Mutating a nanobody against a type III secretion system chaperone

The target is a type III secretion system chaperone from Desulfovibrionaceae, or possibly one domain of it: MSLQSLHAMLADALAGAGLPAASLSASGTALINMRGLEIGLEYLEAEDRVALYCSTGRLPAEASPELYEFLLEKNLLGAKTGGGHIGLYAPARTLVFSLVLSVPELTAARLSNALERFAETATKLIVEVEERLSSSVDMTEISPLMGNMLWV

The starting binder is a nanobody of 122 residues: EVQLVESGGGVVQPGRSLRLSCAASGFDIFFKGMHWVRQAPGKGLEWIGNIEGLFKTNYNPSLKSLVTISRDDSTNTLYLQMNSLRAEDTAIYYCARGRNSGDYSSFYFASWGKGTLVTVSS

Modelled complex:
């Protein structure tokens, strides 16, 4: 597929979804705003694929084992992510949610639908990550002795 | 809040090199479209280039051999390396964050820095 054809497909998909216009760069990338969520789109020419990706959180230097376990469980076979994947971009410690689409069967309608579902899944993941980052501290401050006093 | 702070400008001799920095805060520059733009005295804005996605850079064809854009994602910093500086490279240099539109010819960016002055003294 040519970049010109992909650009036209993207324009149609965004218009059909009622989203702000975005354009492909000469290098085959676009930045799409889905109600405040910034989604990168990139054409992978060698594989004839389109990648969607966005940031879903930044891990602290010492993230809890429970958070990593949650992310691994979420990633299982793509079943809970609509076929997308969660990775860690180590230099920035950024959690990246991504989905790869095959171009030969891609249409403006399919791209529009994929963007909507991608954004929904990413938004839920952002919330789930934030909740687990904020809650990991509270359990270490509760004394077992104070808990027993409340029960007696 | 989003902030872009340019640094590294100053007076340099013709033929020398200079590296400008843009420290970003309030957002992660990884995969975002980040741009360098300049304005020479008495002239309009000129797009220098950008970095976007994970590894892709784009340059104004007239400047392509003279500049290199890079980023350090661990410090959230964008860089502009300029080589073989000439008097016509005297300008205020701005760092800008891309909007969700891909058209950069209008200079319609989501955020701008305040700029850093580079003077190439003949």
């Amino acid at each position: 597929m040519s970049l010109q054809s992909l650009h036209a497909m993207l324009a149609d998909a965004l218009a059909g979804a009622g989203l702000p216009a975005a354009s492909l760069s000469a290098s085959g990338t676009a930045l799409i705003n889905m109600r405040g969520l910034e989604i990168g789109l990139e054409y992978l020419e060698a594989e004839d694929r389109v990648a969607l990706y966005c940031s879903t959180g930044r891990l602290p230097a010492e993230a809890s084992p429970e958070l990593y376990e949650f992310l691994l469980e979420k990633n299982l076979l793509g079943a809970k992510t609509g076929g997308g994947h969660i990775g860690l971009y180590a230099p920035a410690r950024t959690l990246v949610f991504s989905l790869v689409l095959s171009v030969p069967e891609l249409t403006a309608a399919r791209l529009s639908n994929a963007l909507e579902r991608f954004a929904e899944t990413a938004t839920k993941l952002i919330v789930e990550v934030e909740e687990r980052l904020s809650s990991s501290v509270d359990m270490t401050e509760i004394s077992p002795l104070m808990g027993n006093m409340l029960w007696v | 809040e989003v902030q872009l702070v340019e640094s590294g400008g100053g007076v340099v001799q013709p033929g020398r090199s200079l590296r400008l920095s843009c420290a970003a805060s309030g957002f992660d520059i990884f995969f975002k479209g980040m741009h360098w733009v300049r304005q020479a005295p008495g002239k309009g804005l000129e797009w220098i280039g950008n970095i976007e996605g994970l590894f892709k850079t784009n340059y104004n064809p007239s400047l392509k051999s003279l500049v290199t854009i890079s980023r350090d994602d661990s410090t959230n910093t964008l860089y502009l390396q300029m080589n073989s500086l000439r008097a016509e490279d005297t300008a205020i240099y701005y760092c800008a964050r891309g909007r969700n539109s891909g058209d950069y010819s209008s200079f319609y960016f989501a955020s701008w820095g305040k700029g850093t002055l580079v003077t190439v003294s003949s």

The site consists largely of target strands, which offer hydrophobic and aromatic surface (L31, Y53, Y89, V96) alongside the acidic E38 and E42. A nearby loop presents S23, S25 and S27. Numbering is sequential along each chain and follows no antibody scheme. All structures and binding outcomes here are computed, not measured. Each candidate is made from, and compared with, the best design so far, called the reference.

1. The first candidate combines E52K and G53E in CDR2 with R97G in CDR3. Binder E52 hydrogen bonds to target S25, S27 and T29, G53 grazes target E42 and Y53, and R97 forms a salt bridge with target E38. The mutations are predicted to weaken binding greatly, and the starting design remains the reference. No reliable pose emerges. Plausibly, losing both sets of polar contacts while placing an acid near target E42 is too costly.

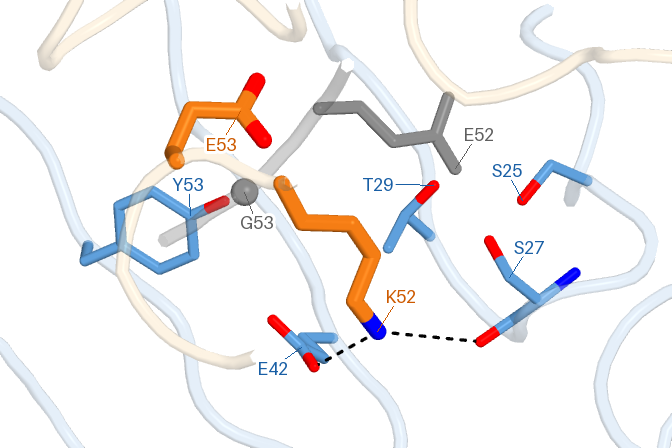
E52K and G53E near target S25, S27, T29, E42 and Y53, with old side chains gray, new ones orange and target residues blue. Throughout, dashed lines are the polar contacts of just the one model drawn; some don't hold up in repeat predictions, and the text doesn't count them.

2. N58H changes a CDR2 residue that lightly touches target S25, A26 and S27, and G102S changes a CDR3 residue at the edge of target A22 and S23. The variant's predicted affinity is lower than that of the reference, so it is dropped. S102 rests against target S25 and A26, H58 only brushes S27, and binder K32 loses its packing with target E38. That loss may outweigh the new loop contact.

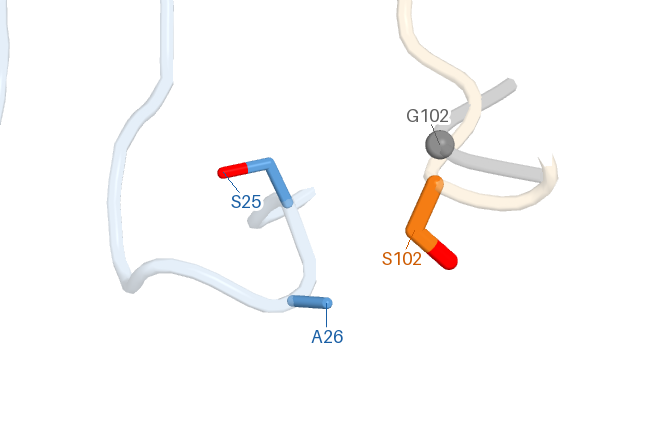
G102S beside target S25 and A26, with the old binder laid onto the new pose.

3. F31M replaces a CDR1 ring lying against target Y53, C54 and S55, while Y104P alters a CDR3 residue with no lasting target contact. As a result, predicted affinity increases, and this candidate becomes the reference. M31 still packs against target Y53 and C54, and P104 makes no steady contact. Flexible methionine may fit this surface more comfortably, or proline may stiffen CDR3, but the two effects cannot be separated.

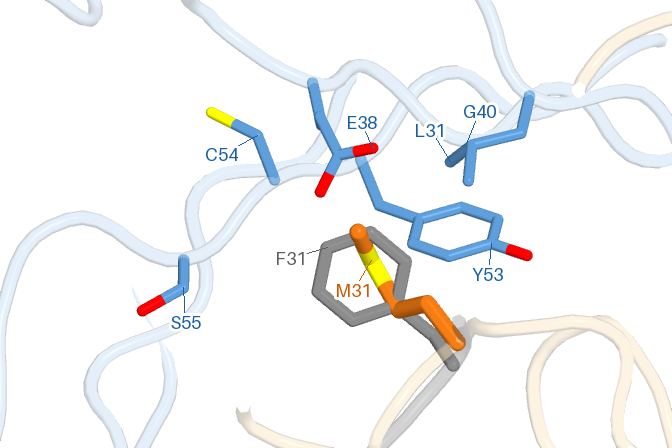
F31M among target L31, E38, G40, Y53, C54 and S55.

4. F30I and M31K change neighbors in CDR1, where F30 covers target Y89 and V96 and M31 meets target Y53 and C54. Modelled binding trails far behind that of the reference, and neither mutation is kept. The variant cannot be placed with confidence. Removing a broad aromatic face and bringing a charge into a packing position probably disrupts this hydrophobic patch.

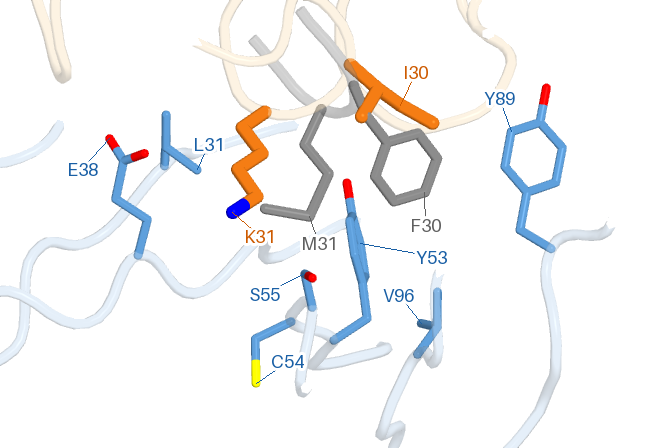
F30I and M31K near target Y53, C54, Y89 and V96, with the variant laid onto the earlier design's pose.

5. This candidate carries D28N and N100R. Binder D28 forms a salt bridge with target R58. In the current reference, N100 packs against target L31, hydrogen bonds to its backbone and shares a backbone hydrogen bond with target S23. The pair is predicted to leave binding about unchanged, so the reference stays. N28 has no stable contact, whereas R100 keeps the S23 bond, packs against target A22 and pairs with E38. One salt bridge may simply compensate for the other.

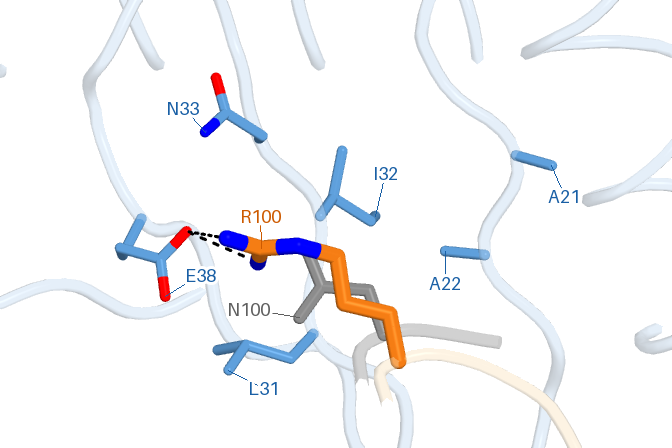
N100R with target A21, A22, L31, I32, N33 and E38.

6. K32Y, N100G and S101G come together. Binder K32 lies against target L31 and forms a salt bridge with E38, N100 engages target S23 and L31, and S101 touches target A22. Computed affinity is higher than that of the reference, and all three are carried forward. Y32 packs against target L31 and E38 and hydrogen bonds to E38, while the glycines only skim the surface. Binder F30 gains contact with target A92, and L54 loses its packing with target Y53. Tyrosine seems well suited to a leucine beside an acid, offering a ring to one and a hydroxyl to the other, though the smaller CDR3 residues may also help.

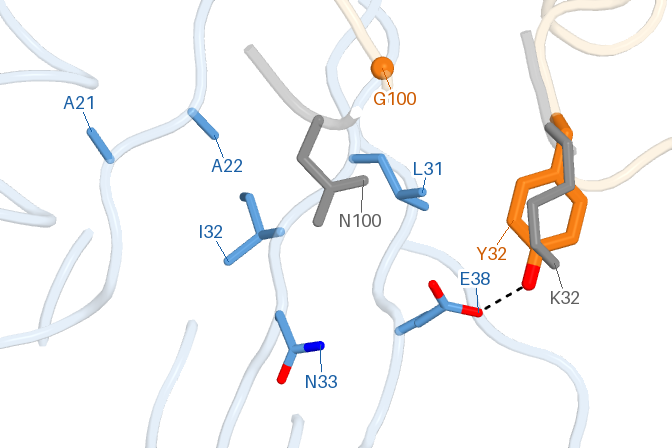
K32Y and N100G near target A22, L31, I32, N33 and E38.

7. D28E lengthens the acid paired with target R58. With it, G100N and P104Y restore starting residues where G100 grazes target S23 and L31 and P104 has no steady partner. With these changes, predicted affinity decreases, and the reference is retained. E28 trades the salt bridge for packing and a hydrogen bond with target T94, N100 meets target L31, and Y104 brushes target S25. These contacts do not clearly explain the decline.

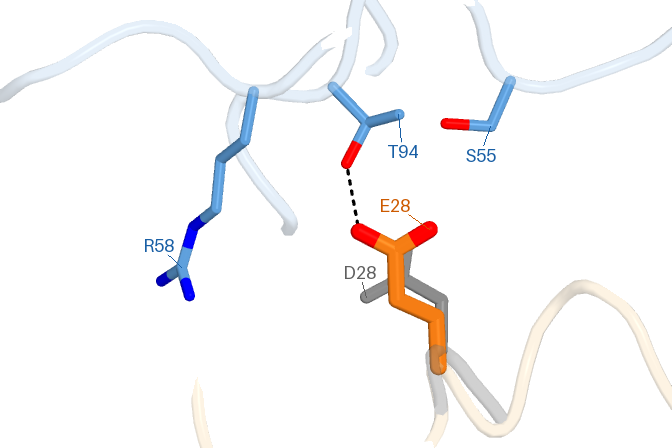
D28E with target S55, R58 and T94.

8. D28K, F30V and E52N alter three separate contacts: the salt bridge to target R58, the ring against target Y89, A92, T94 and V96, and the hydrogen bonds to target S25, S27 and T29. Predicted binding falls far short of the reference's, and the candidate is discarded. No dependable pose is available to inspect. Charge repulsion at position 28, less hydrophobic surface at 30 and a shorter, neutral group at 52 could each contribute.

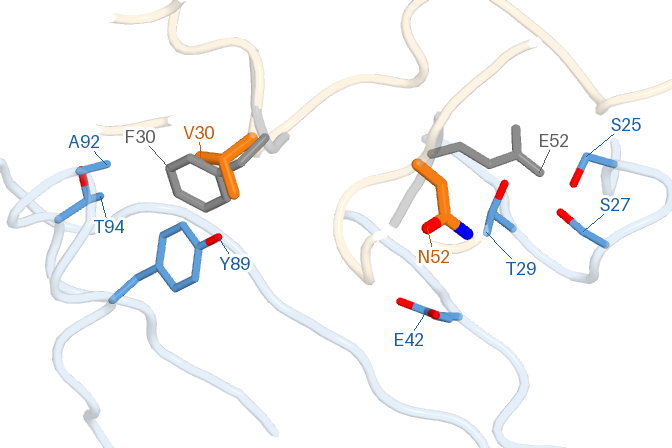
F30V and E52N near target S25, S27, T29, Y89, A92 and T94, with the variant laid onto the earlier design's pose.

9. M31L changes the side chain against target Y53 and C54, and G101H enlarges a residue that skims target S23 to S25, T29 and A30. The computation predicts weaker binding, so the reference stands. Binder L31 contacts target Y53 and S55 but no longer C54, and H101 only grazes target S25. Branched leucine may follow the surface less well than methionine, or CDR3 may need glycine's backbone freedom.

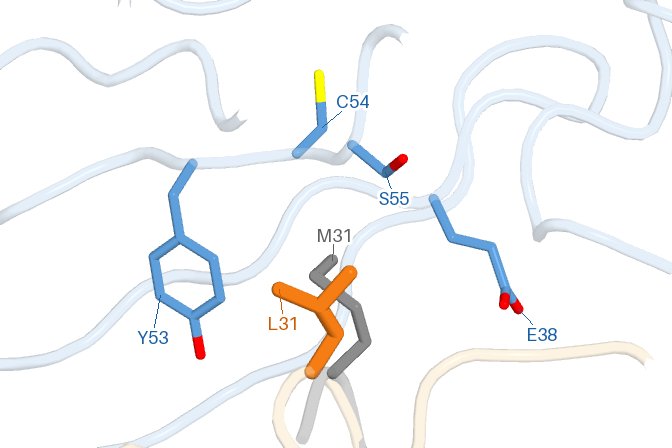
M31L with target E38, Y53, C54 and S55.

10. G53Y and K56Y put two rings into CDR2. Binder G53 lightly touches target T29, E42 and Y53. K56 hydrogen bonds to the backbones of target S27 and Y43, packs against S27 and E42, and forms a salt bridge with E42. The variant's expected affinity is far lower than the reference's, and it is set aside. The new Y53 packs against the target's Y53, but Y56 scarcely reaches target E42, and binder E52 loses its hydrogen bonds. Binder M31 gains contact with target S55, and G100 gains backbone bonds to target A30 and L31. These apparently cannot replace the polar network of CDR2.

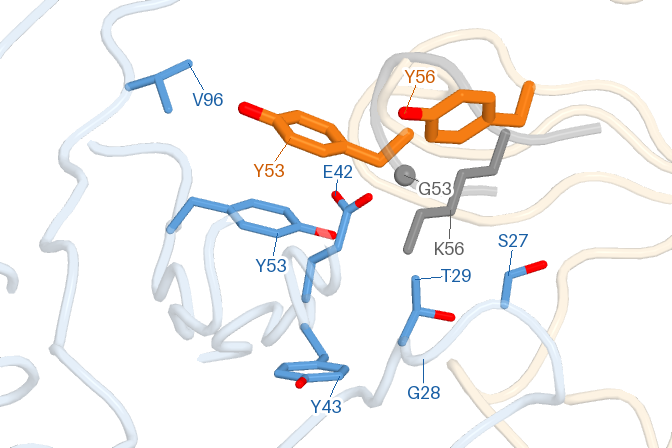
G53Y and K56Y among target S27, T29, E42, Y43 and Y53.

11. M31N makes the residue against target Y53 and C54 polar, while G53P constrains the backbone beside target T29, E42 and Y53. As a result, modelled affinity drops sharply, and neither mutation is adopted. The binding pose is uncertain. Asparagine may be a poor substitute for hydrophobic packing, and proline may distort CDR2.

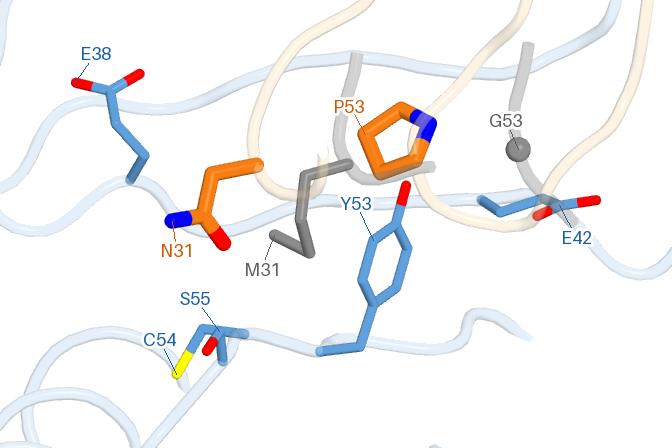
M31N and G53P near target E38, E42, Y53, C54 and S55.

12. This candidate combines M31W, R99V and G102K. Binder M31 sits against target Y53 and C54, R99 grazes target L31, and the G102 backbone hydrogen bonds to target S23. Predicted binding trails the reference's by a wide margin, so the reference stays. W31 spreads across target Y53, C54, S55, T94 and V96, while binder F30 loses target A92, T94 and V96. Neither V99 nor K102 holds a contact. Tryptophan appears to take surface from its neighbor, a reminder to check what a larger residue displaces, although the CDR3 changes may also cost something.

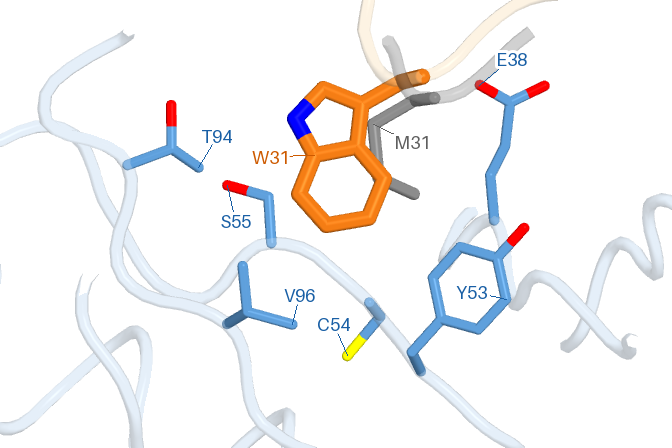
M31W with target E38, Y53, C54, S55, T94 and V96.

13. K56T shortens the lysine that links target S27, E42 and Y43, and G101S changes a glycine skimming the target's serine-rich loop. The pair is predicted to weaken binding greatly and is not kept. T56 makes only faint contact with target S27 and E42, and S101 has no steady partner. Threonine lacks lysine's reach and charge, which is the likely cause and agrees with candidate 10, though neither candidate changes position 56 alone.

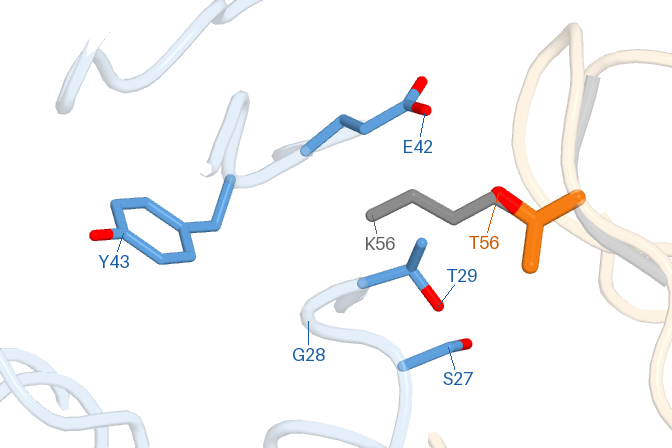
K56T with target S27, G28, T29, E42 and Y43.

14. D28E is now paired with L54F in CDR2. Binder D28 forms its salt bridge with target R58, and L54 only brushes target E42. Predicted affinity is higher than that of the reference, which this candidate replaces. E28 hydrogen bonds to target S55 and T94. F54 packs against target Y53 and Y89, and its backbone hydrogen bonds to target E42. The ring plausibly uses aromatic surface that leucine leaves uncovered. Because D28E also appears in candidate 7, the opposite outcomes probably reflect its companions.

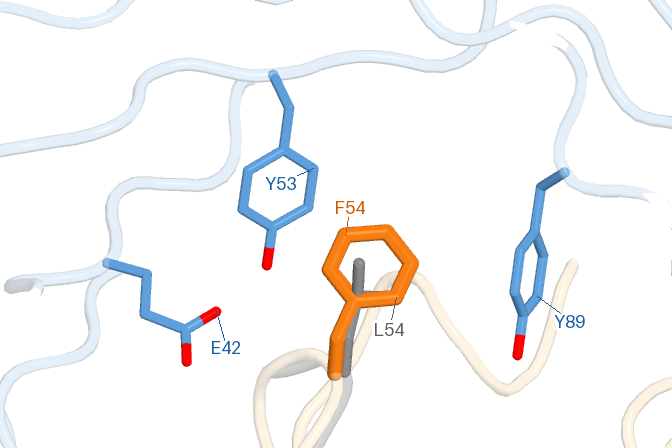
L54F with target E42, Y53 and Y89.

15. G102D and Y108N both lie in CDR3, where the G102 backbone bonds to target S23 and Y108 has no persistent target contact. As a result of the pair, computed affinity increases, and both are kept. D102 merely grazes target S25, and N108 still lacks a steady partner. In CDR2, however, binder F55 gains packing against target E42 and L44 and a backbone hydrogen bond to E42. An indirect shift in how the binder sits is possible, since the mutated residues' own contacts do not explain the gain.

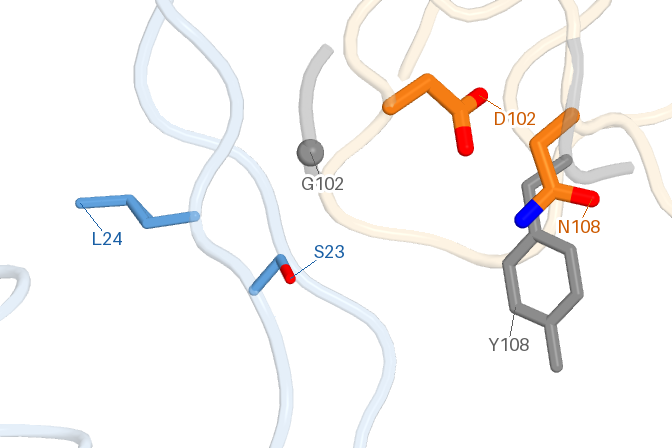
G102D and Y108N with target S23 and L24.

Candidate 15 is the best design overall and is predicted to bind far better than the start. It carries D28E, F31M, K32Y, L54F, N100G, S101G, G102D, Y104P and Y108N, and its interface is modelled with confidence.

Its sequence is: EVQLVESGGGVVQPGRSLRLSCAASGFEIFMYGMHWVRQAPGKGLEWIGNIEGFFKTNYNPSLKSLVTISRDDSTNTLYLQMNSLRAEDTAIYYCARGRGGDDPSSFNFASWGKGTLVTVSS

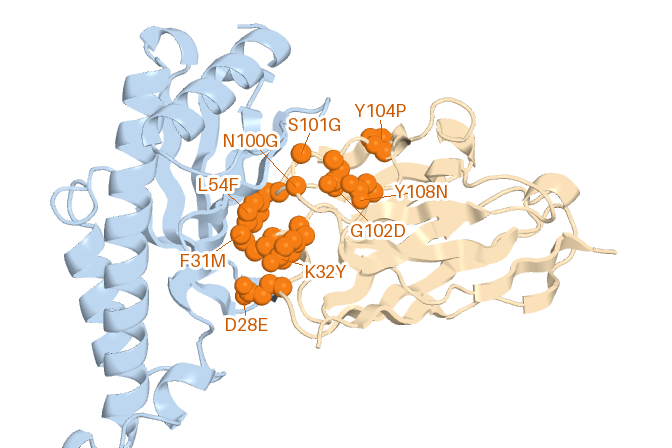
The whole final complex, with the target pale blue, the binder pale orange and side chains that differ from the start as orange spheres.

For this target, the predictions favor an interface carried by CDR1 and CDR2. In CDR1, they favor an aromatic F30 against target Y89, A92, T94 and V96, a flexible hydrophobic M31 on target Y53 and C54, and Y32 spanning target L31 and E38. Binder E28 can hydrogen bond to target S55 and T94, so the salt bridge to R58 appears dispensable.

In CDR2, they favor the acidic E52 for target S25, S27 and T29, a small G53, and the long, basic K56 reaching target S27, E42 and Y43. Aromatic F54 covers target Y53 and Y89, F55 covers target E42 and L44, and N58 hydrogen bonds to target S27. Framework residues D73 and S74 add contacts with target Y89 and P91. CDR3 ends with little direct contact, and glycines at 100 and 101 belong to the favored combination.

The predictions argue against shrinking binder F30, placing a polar, charged or very bulky residue at 31, or replacing E52, G53 or K56. Every candidate changes several residues at once, so these preferences for single positions remain inferences.